The target is a DUF4288 domain-containing protein from Blastopirellula.

Target sequence: MSDPSTYFLMVELKPTADSAFNPEEVSGIFTHCFAPTGDFYEAVKMCEAAVAEQKLELVNIEWCILFDTFDWTPEDQAVHSKLRQKSIRTGEVCFGDMITWGDEDEEE

Starting nanobody, numbered sequentially like the target: EVQLVESGGGLVKPGGSLRLSCAASGFTSLIIIMAWFRQAPGKEREFVSAIDLLGATLYVDSVKGRFTISRDNAKNSLYLQMNSLRAEDTAVYYCAAERPNRRRGERTKYWGQGTLVTVSS

Backbone model:
């Protein structure tokens, strides 16, 4: 029996006034997350709910991929495995490091 | 001024290897995704591989196990190691980069000029 299915998601987020991020300083956020499901549409719904719970807005989903179909670099495998295991254990969407940017980094 | 400049293309026999490079210059800030695309004569441009700023990679199925993408964030450089090359890998290879755009859900995309890879006996 193999590991439970999970989706890996690469997402762009935007802060709201109620989030941990100041929207006057942070225009956008890029992060990875894992959703503990093997169903594509369920993974998207879980991600949307988890983002909203953080008082963030989901702007875009760049990738939404079954974990076992994705080729990881050796350096990333340990980090991603830990986050994935946390998602499986808790039954929740788990977010990795969040990379932020401000207005000066965006194009018109 | 923003530029992407590919290098490393050339003529190689089937089963051979090439390493493509892409130097990104004039970027003063964040590049979210860097990618390789290719276009064979008479065909549409197709995705080959991508890597994001957190190190996650994606490959089209036809190159998995043969091609390896990598990125040097300090230099804003992108690489593609191509092994076990086949005739169907013959194409112009393009470097692409994406940066945030103020319009919701959009990215600003930049393209290089391309580098020709020919796999032939």
């Amino acid at each position: 029996m193999s590991d439970p299915s999970t989706y890996f998601l690469m997402v762009e987020l935007k802060p709201t006034a109620d989030s941990a991020f100041n929207p006057e300083e942070v225009s956008g956020i890029f992060t990875h997350c894992f959703a503990p499901t093997g169903d594509f549409y369920e993974a998207v719904k879980m991600c949307e709910a988890a983002v909203a719970e953080q008082k963030l807005e989901l702007v875009n989903i760049e990738w939404c991929i079954l974990f076992d179909t994705f080729d990881w670099t050796p350096e990333d495998q340990a980090v991603h495995s830990k986050l994935r295991q946390k998602s499986i254990r808790t039954g929740e969407v788990c977010f990795g490091d969040m990379i932020t940017w401000g207005d000066e980094d965006e194009e018109e | 001024e923003v530029q992407l400049v590919e290098s490393g293309g050339g003529l190689v026999k089937p089963g051979g290897s090439l390493r493509l490079s892409c130097a990104a210059s004039g970027f003063t800030s964040l590049i979210i995704i860097m990618a390789w695309f290719r276009q064979a004569p008479g065909k549409e441009r197709e995705f080959v591989s991508a890597i994001d700023l957190l190190g996650a990679t994606l490959y089209v199925d036809s190159v998995k196990g043969r091609f390896t993408i990598s990125r040097d964030n300090a230099k804003n450089s992108l690489y593609l190691q191509m092994n076990s090359l086949r005739a169907e890998d013959t194409a112009v290879y393009y470097c692409a980069a994406e940066r945030p755009n103020r319009r919701r859900g959009e990215r600003t995309k930049y393209w290089g000029q391309g580098t020709l890879v020919t796999v032939s006996s």

Every gain, loss and tie below, like every structure, is computed rather than measured.

## Round 1: Positions 30 and 55

What happens when the nanobody takes leucine 30 to valine and glycine 55 to alanine?

It is expected to be a comparable binder. Val30 keeps leucine's contact with target Trp101 and adds Asp105, while position 55 still only grazes target Asp76. Only improvements carry forward, so the starting design remains the reference.

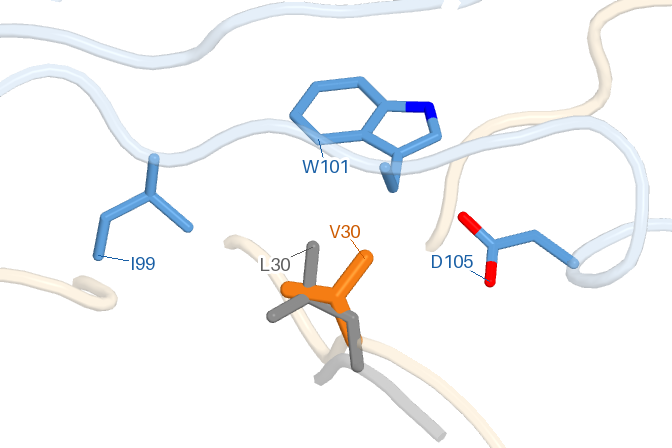
Leucine 30 to valine near target Trp101 and Asp105, with the old side chain gray, the new one orange and the target blue. In every panel, a dashed line is a polar contact in that particular model; the text goes by what most predictions agree on, which may be fewer bonds.

## Round 2: Three tyrosines

How about serine 29, isoleucine 32 and threonine 108, each to tyrosine?

This is expected to be a much weaker binder. Originally, Ser29 rests on target Asp105, Ile32 on Phe30 and Trp101, and Thr108 on Glu107. The rings may crowd these spots, but the variant cannot be placed reliably.

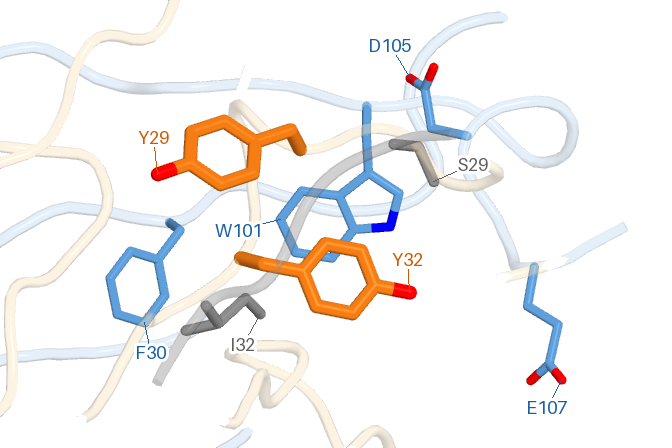
Isoleucine 32 and serine 29 to tyrosine, near target Phe30, Trp101 and Asp105.

## Round 3: Changing CDR3's charge

What follows from isoleucine 32 to threonine, arginine 102 to isoleucine and arginine 107 to glutamate?

A much weaker binder is expected, with no dependable pose. The reference's Arg102 lies against the target's acidic tail, and its Arg107 forms salt bridges with target Glu12 and Glu62. Glutamate would plausibly repel both partners.

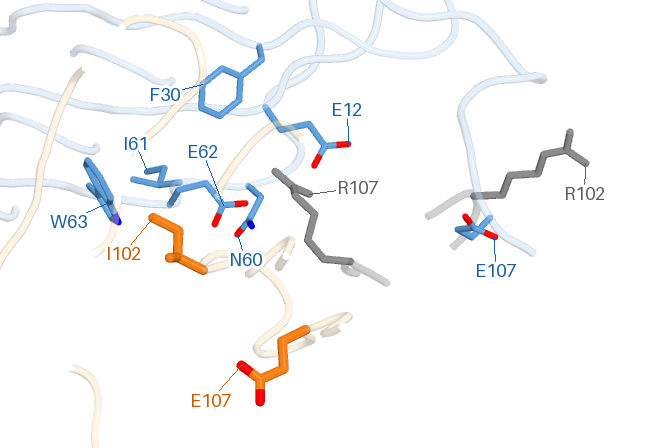
Arginine 102 to isoleucine and arginine 107 to glutamate, overlaid on the earlier pose near target Glu12, Glu62 and Glu107.

## Round 4: Positions 101 and 107

And asparagine 101 to glutamate with arginine 107 to tyrosine?

Again, the variant is expected to be a much weaker binder. Its placement is uncertain, but tyrosine cannot replace arginine's salt bridges, and Glu101 brings negative charge where asparagine brushed the target's terminal glutamates.

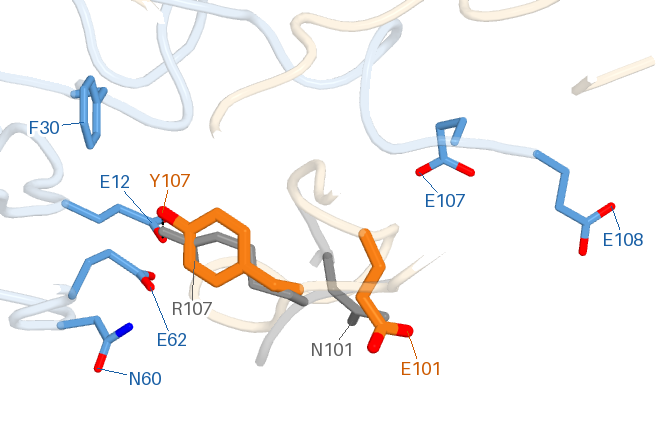
Arginine 107 to tyrosine and asparagine 101 to glutamate, near target Glu12, Glu62 and Glu108.

## Round 5: Positions 99 and 101

What if asparagine 101 to glutamate comes with arginine 99 to phenylalanine?

The pair is expected to make a weaker binder. No trustworthy pose emerges, though phenylalanine could supply neither Arg99's salt bridge to target Glu107 nor a side-chain hydrogen bond to the Asp105 backbone.

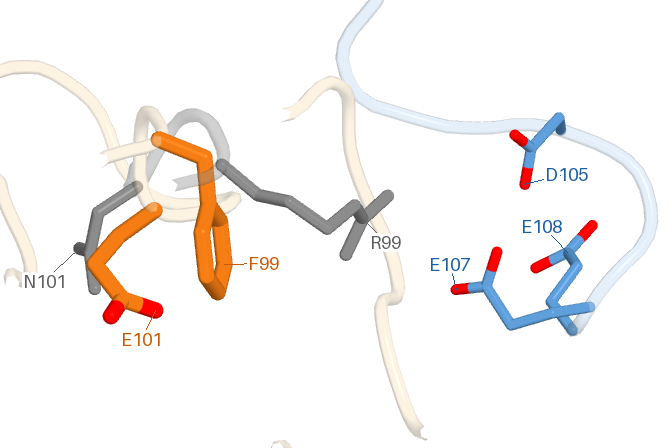
Asparagine 101 to glutamate and arginine 99 to phenylalanine, near target Asp105, Glu107 and Glu108.

## Round 6: CDR1 and CDR2 together

What comes of serine 29 to arginine, leucine 30 to proline, aspartate 52 to glutamate and alanine 56 to isoleucine?

The result is expected to be a stronger binder and becomes the reference. In a shifted pose, Arg29 trades target Asp105 for Trp101 and a salt bridge to Glu12, while Pro30 touches target Phe30 as well as Trp101. Glu52 preserves the hydrogen bond to target His32.

Where alanine met target Phe8 and Phe70, Ile56 also reaches His32, Trp72 and His80, suggesting that it fills this aromatic pocket better. No single substitution can be credited, however.

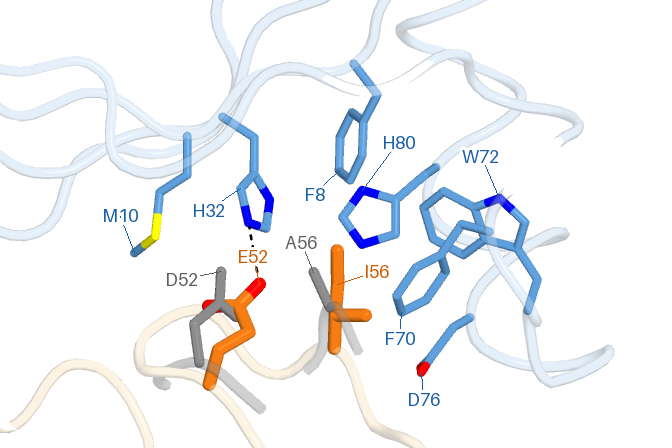
Alanine 56 to isoleucine and aspartate 52 to glutamate, among target Phe8, His32, Phe70 and Trp72.

## Round 7: All three loops

How do proline 30 to valine, glutamate 52 to leucine and proline 100 to tyrosine fare?

They are expected to give a much weaker binder, and its pose is unresolved. Leucine cannot make Glu52's hydrogen bond to target His32, and removing the prolines may loosen their loops.

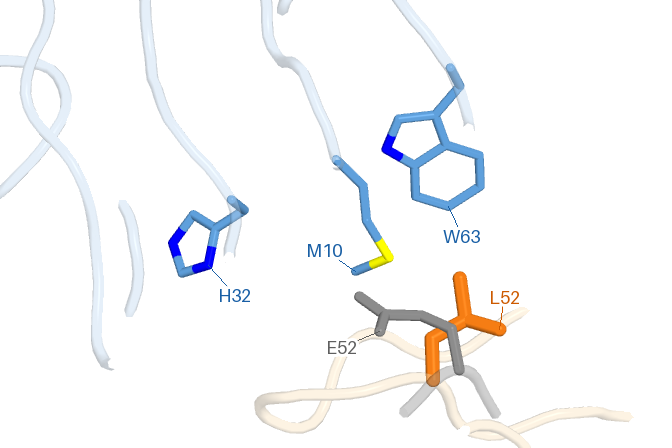
Glutamate 52 to leucine, beside target Met10, His32 and Trp63.

## Round 8: The interface's edge

What about leucine 58 to glutamine, arginine 99 to glycine and glutamate 106 to serine?

This design is expected to be a stronger binder and takes over as the reference. Gln58 only skims target Phe70 and Asp71, where leucine packed, and positions 99 and 106 have no stable contact before or after.

The benefit may be indirect, perhaps through glycine's flexibility: binder Pro100 now meets target Phe30, and binder Asn101 hydrogen-bonds to target Ile61 and Glu62.

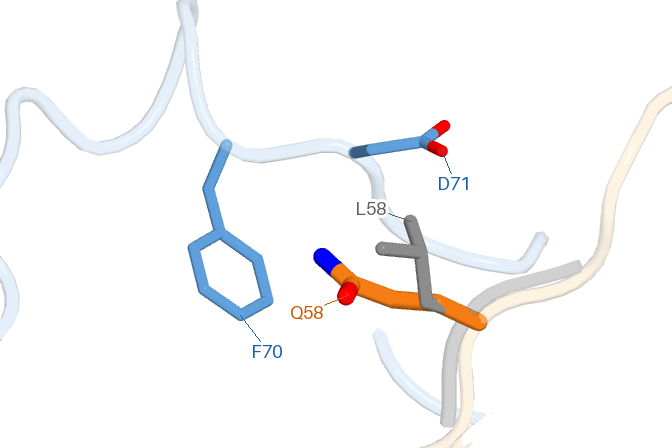
Leucine 58 to glutamine, beside target Phe70 and Asp71.

## Round 9: Moving positive charges

What is the effect of arginine 29 to leucine, leucine 54 to lysine, threonine 57 to asparagine and arginine 107 to lysine?

Expect a much weaker binder, with no reliable placement. Leu54 sits against target Met10, Thr31, His32 and Ile99, where burying a charge is probably costly. Leu29 also cannot keep the salt bridge to target Glu12.

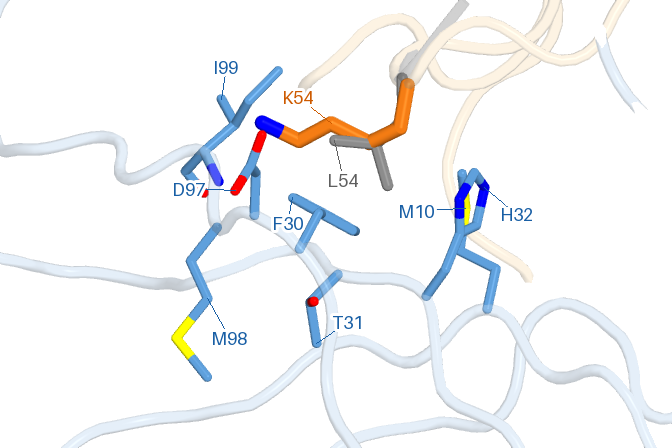
Leucine 54 to lysine, overlaid on the earlier pose near target Met10, His32 and Ile99.

## Round 10: Asparagines in CDR2

Where do glycine 26 to isoleucine, leucine 53 to asparagine and isoleucine 56 to asparagine lead?

This is expected to be a much weaker binder. Its pose is uncertain, but polar amides seem poor replacements for Leu53 on target Phe30 and Ile99, or for Ile56 in the aromatic pocket.

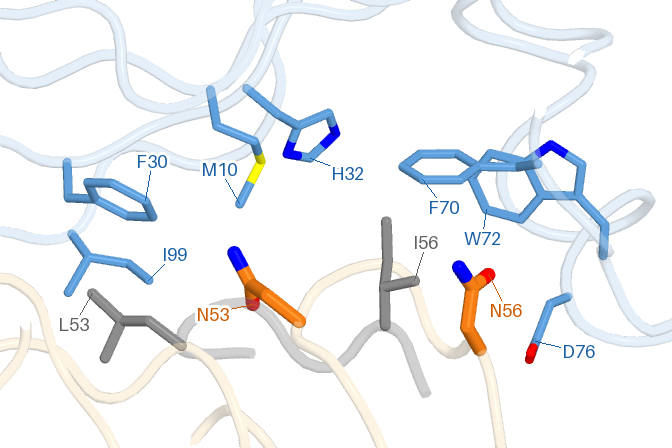
Isoleucine 56 and leucine 53 to asparagine, near target Phe30, Phe70, Trp72 and Ile99.

## Round 11: Mostly similar side chains

What about glycine 26 to phenylalanine, leucine 54 to isoleucine, and arginines 29 and 107 to lysine?

A much weaker binder is expected. Both lysines keep their salt bridges and Phe26 finds no lasting partner, but Ile54 retains only target His32, so side-chain shape may matter. Binder Asn101 also loses hydrogen bonds to target Ile61 and Glu62.

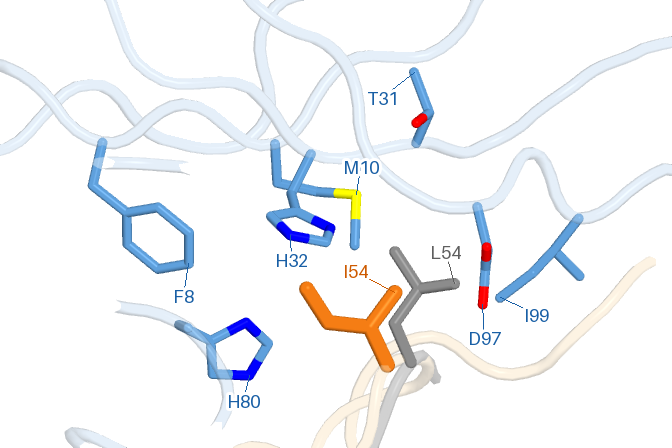
Leucine 54 to isoleucine, near target Met10, Thr31, His32 and Ile99.

## Round 12: Neighbors in CDR3

What do proline 100 to arginine and asparagine 101 to tyrosine do?

Together they are expected to make a stronger binder, the new reference. Arg100 leaves target Phe30 to lie against Asn60 and pair with Glu62, and binder Arg103 gains a salt bridge to target Glu12. Tyr101 gives up asparagine's hydrogen bonds and hardly reaches the target, so the added charge pairing may outweigh that loss.

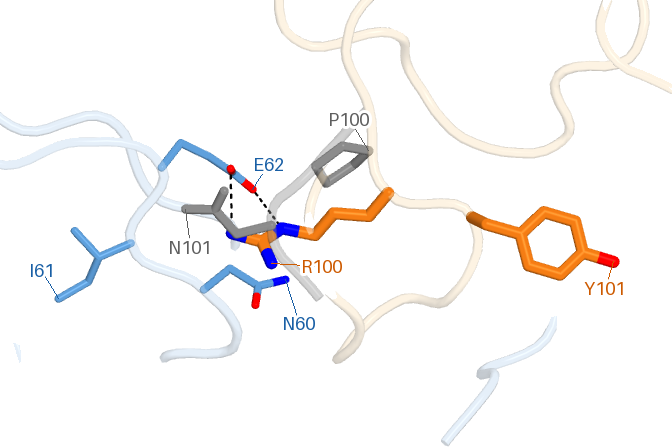
Asparagine 101 to tyrosine and proline 100 to arginine near target Asn60, Ile61 and Glu62, with the old binder overlaid on the new pose.

## Round 13: Two reversions and an isomer

How does the design respond to arginine 29 to serine, isoleucine 56 to leucine and arginine 100 to proline?

It is expected to be a much weaker binder. The pose moves, and the two arginines' salt bridges to target Glu12, Glu104 and Glu62 disappear. Leu56 stays in the pocket but misses target His32 and His80.

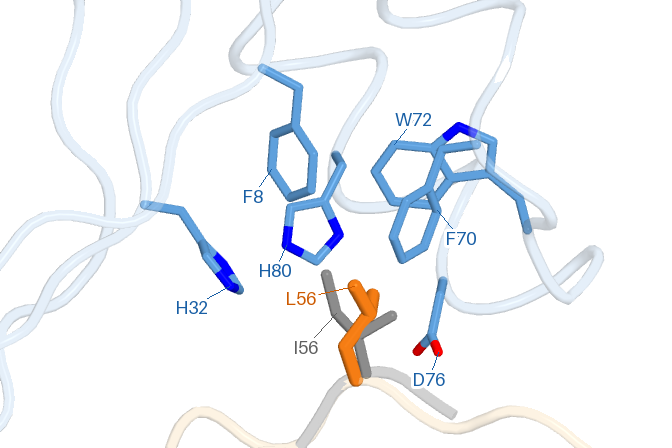
Isoleucine 56 to leucine, among target Phe8, His32, Phe70, Trp72 and His80.

## Round 14: Positions 30 and 107

And proline 30 to glutamate with arginine 107 to lysine?

This too is expected to be a much weaker binder. Glu30 loses proline's packing against target Phe30 and Trp101, a likely cost. Lys107 still pairs with target Glu62, though that does not show it is harmless.

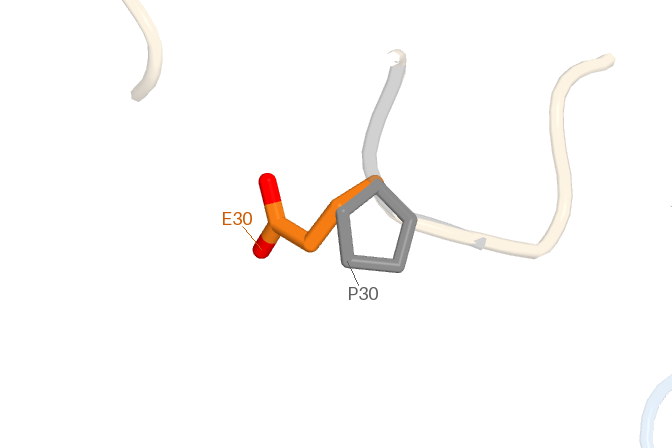
Proline 30 to glutamate, with the old binder overlaid on the new pose and no target residue close enough to draw.

## Round 15: CDR2 and CDR3 together

What results from leucine 53 to phenylalanine, glycine 55 to alanine, arginine 100 to aspartate and arginine 107 to phenylalanine?

A weaker binder is expected. In an altered pose, Asp100 and Phe107 both lose the salt bridge to target Glu62. Phe53 holds target Phe30 but drops Ile99, and Ala55 remains marginal.

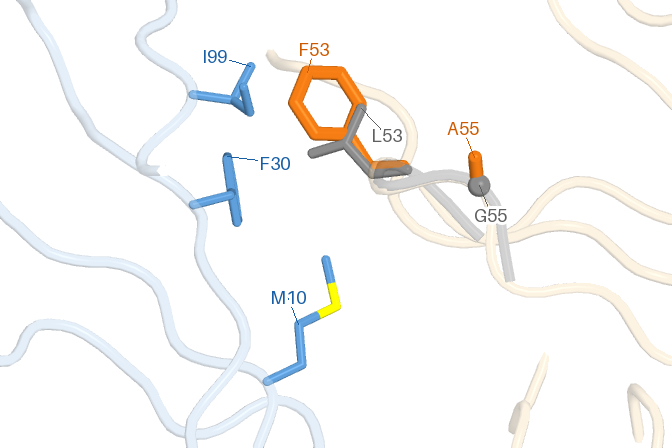
Leucine 53 to phenylalanine and glycine 55 to alanine, near target Met10, Phe30 and Ile99.

## Round 16: Positions 29 and 52

What happens with arginine 29 to lysine and glutamate 52 to arginine?

The variant is expected to be a much weaker binder. Lys29 pairs with target Glu12 but not Glu104. Arg52 loses the hydrogen bond to target His32, and binder Ile56 slips off His32 and Asp76, suggesting that the long side chain disturbs the pocket.

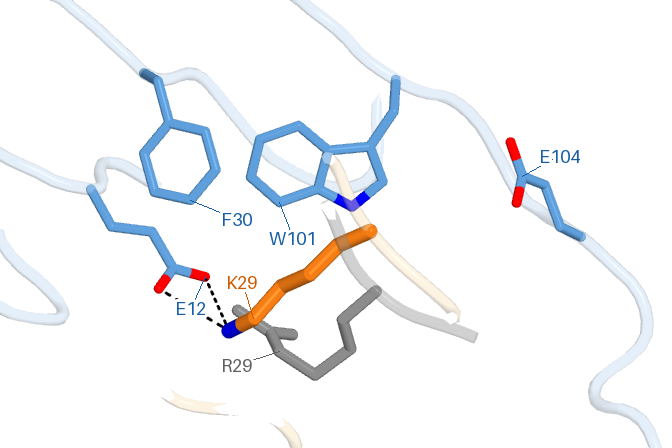
Arginine 29 to lysine, near target Glu12, Trp101 and Glu104.

## Round 17: Polar replacements

What about isoleucine 32 to asparagine, isoleucine 56 to lysine and arginine 102 to asparagine?

The expectation is a much weaker binder, without a settled pose. Lysine would put a charge in the aromatic pocket, while the asparagines may sacrifice Ile32's contact with target Phe30 and Arg102's with target Glu107.

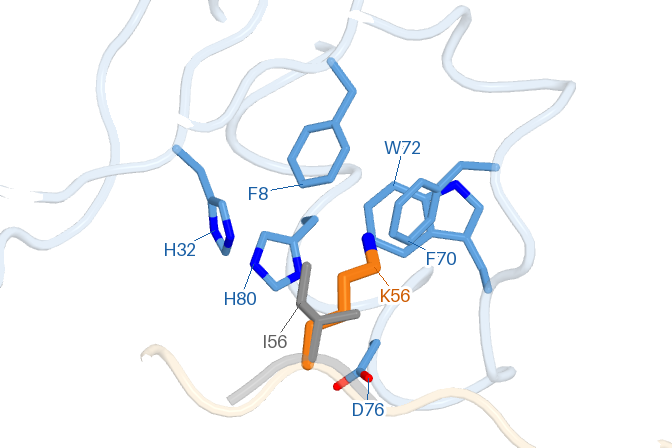
Isoleucine 56 to lysine, overlaid on the earlier pose among target Phe8, Phe70 and Trp72.

## What this target wants

The best design combines the substitutions of rounds 6, 8 and 12. It has a confidently modelled interface and is expected to be a much stronger binder than the start.

Final sequence: EVQLVESGGGLVKPGGSLRLSCAASGFTRPIIIMAWFRQAPGKEREFVSAIELLGITQYVDSVKGRFTISRDNAKNSLYLQMNSLRAEDTAVYYCAAEGRYRRRGSRTKYWGQGTLVTVSS

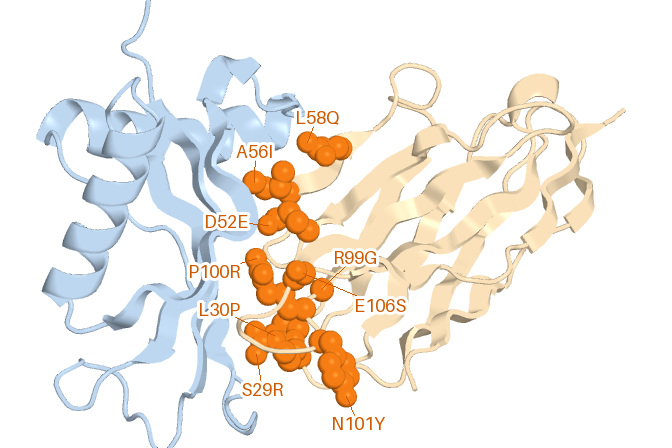
The final complex, with the target pale blue, the binder pale orange and side chains that differ from the start as orange spheres.

The predictions favor a hydrophobic center. Binder Pro30, Ile32, Leu53 and Leu54 cover the surface around target Phe30, Ile56 fills the aromatic pocket, and Glu52 hydrogen-bonds to target His32. Around that center they favor arginines facing glutamates: binder Arg29 and Arg103 at target Glu12, Arg100 and Arg107 at Glu62, and Arg104 at Glu57 and Glu108.

Because substitutions always come in groups, preferences at individual positions are inferences. The predictions nonetheless argue against polar or charged residues at the binder's hydrophobic positions, leucine or arginine at 52, and removing the arginines at 29, 100 or 107. Even swapping leucine and isoleucine at 54 or 56, or arginine for lysine at 29 or 107, appears only in designs expected to be much weaker binders.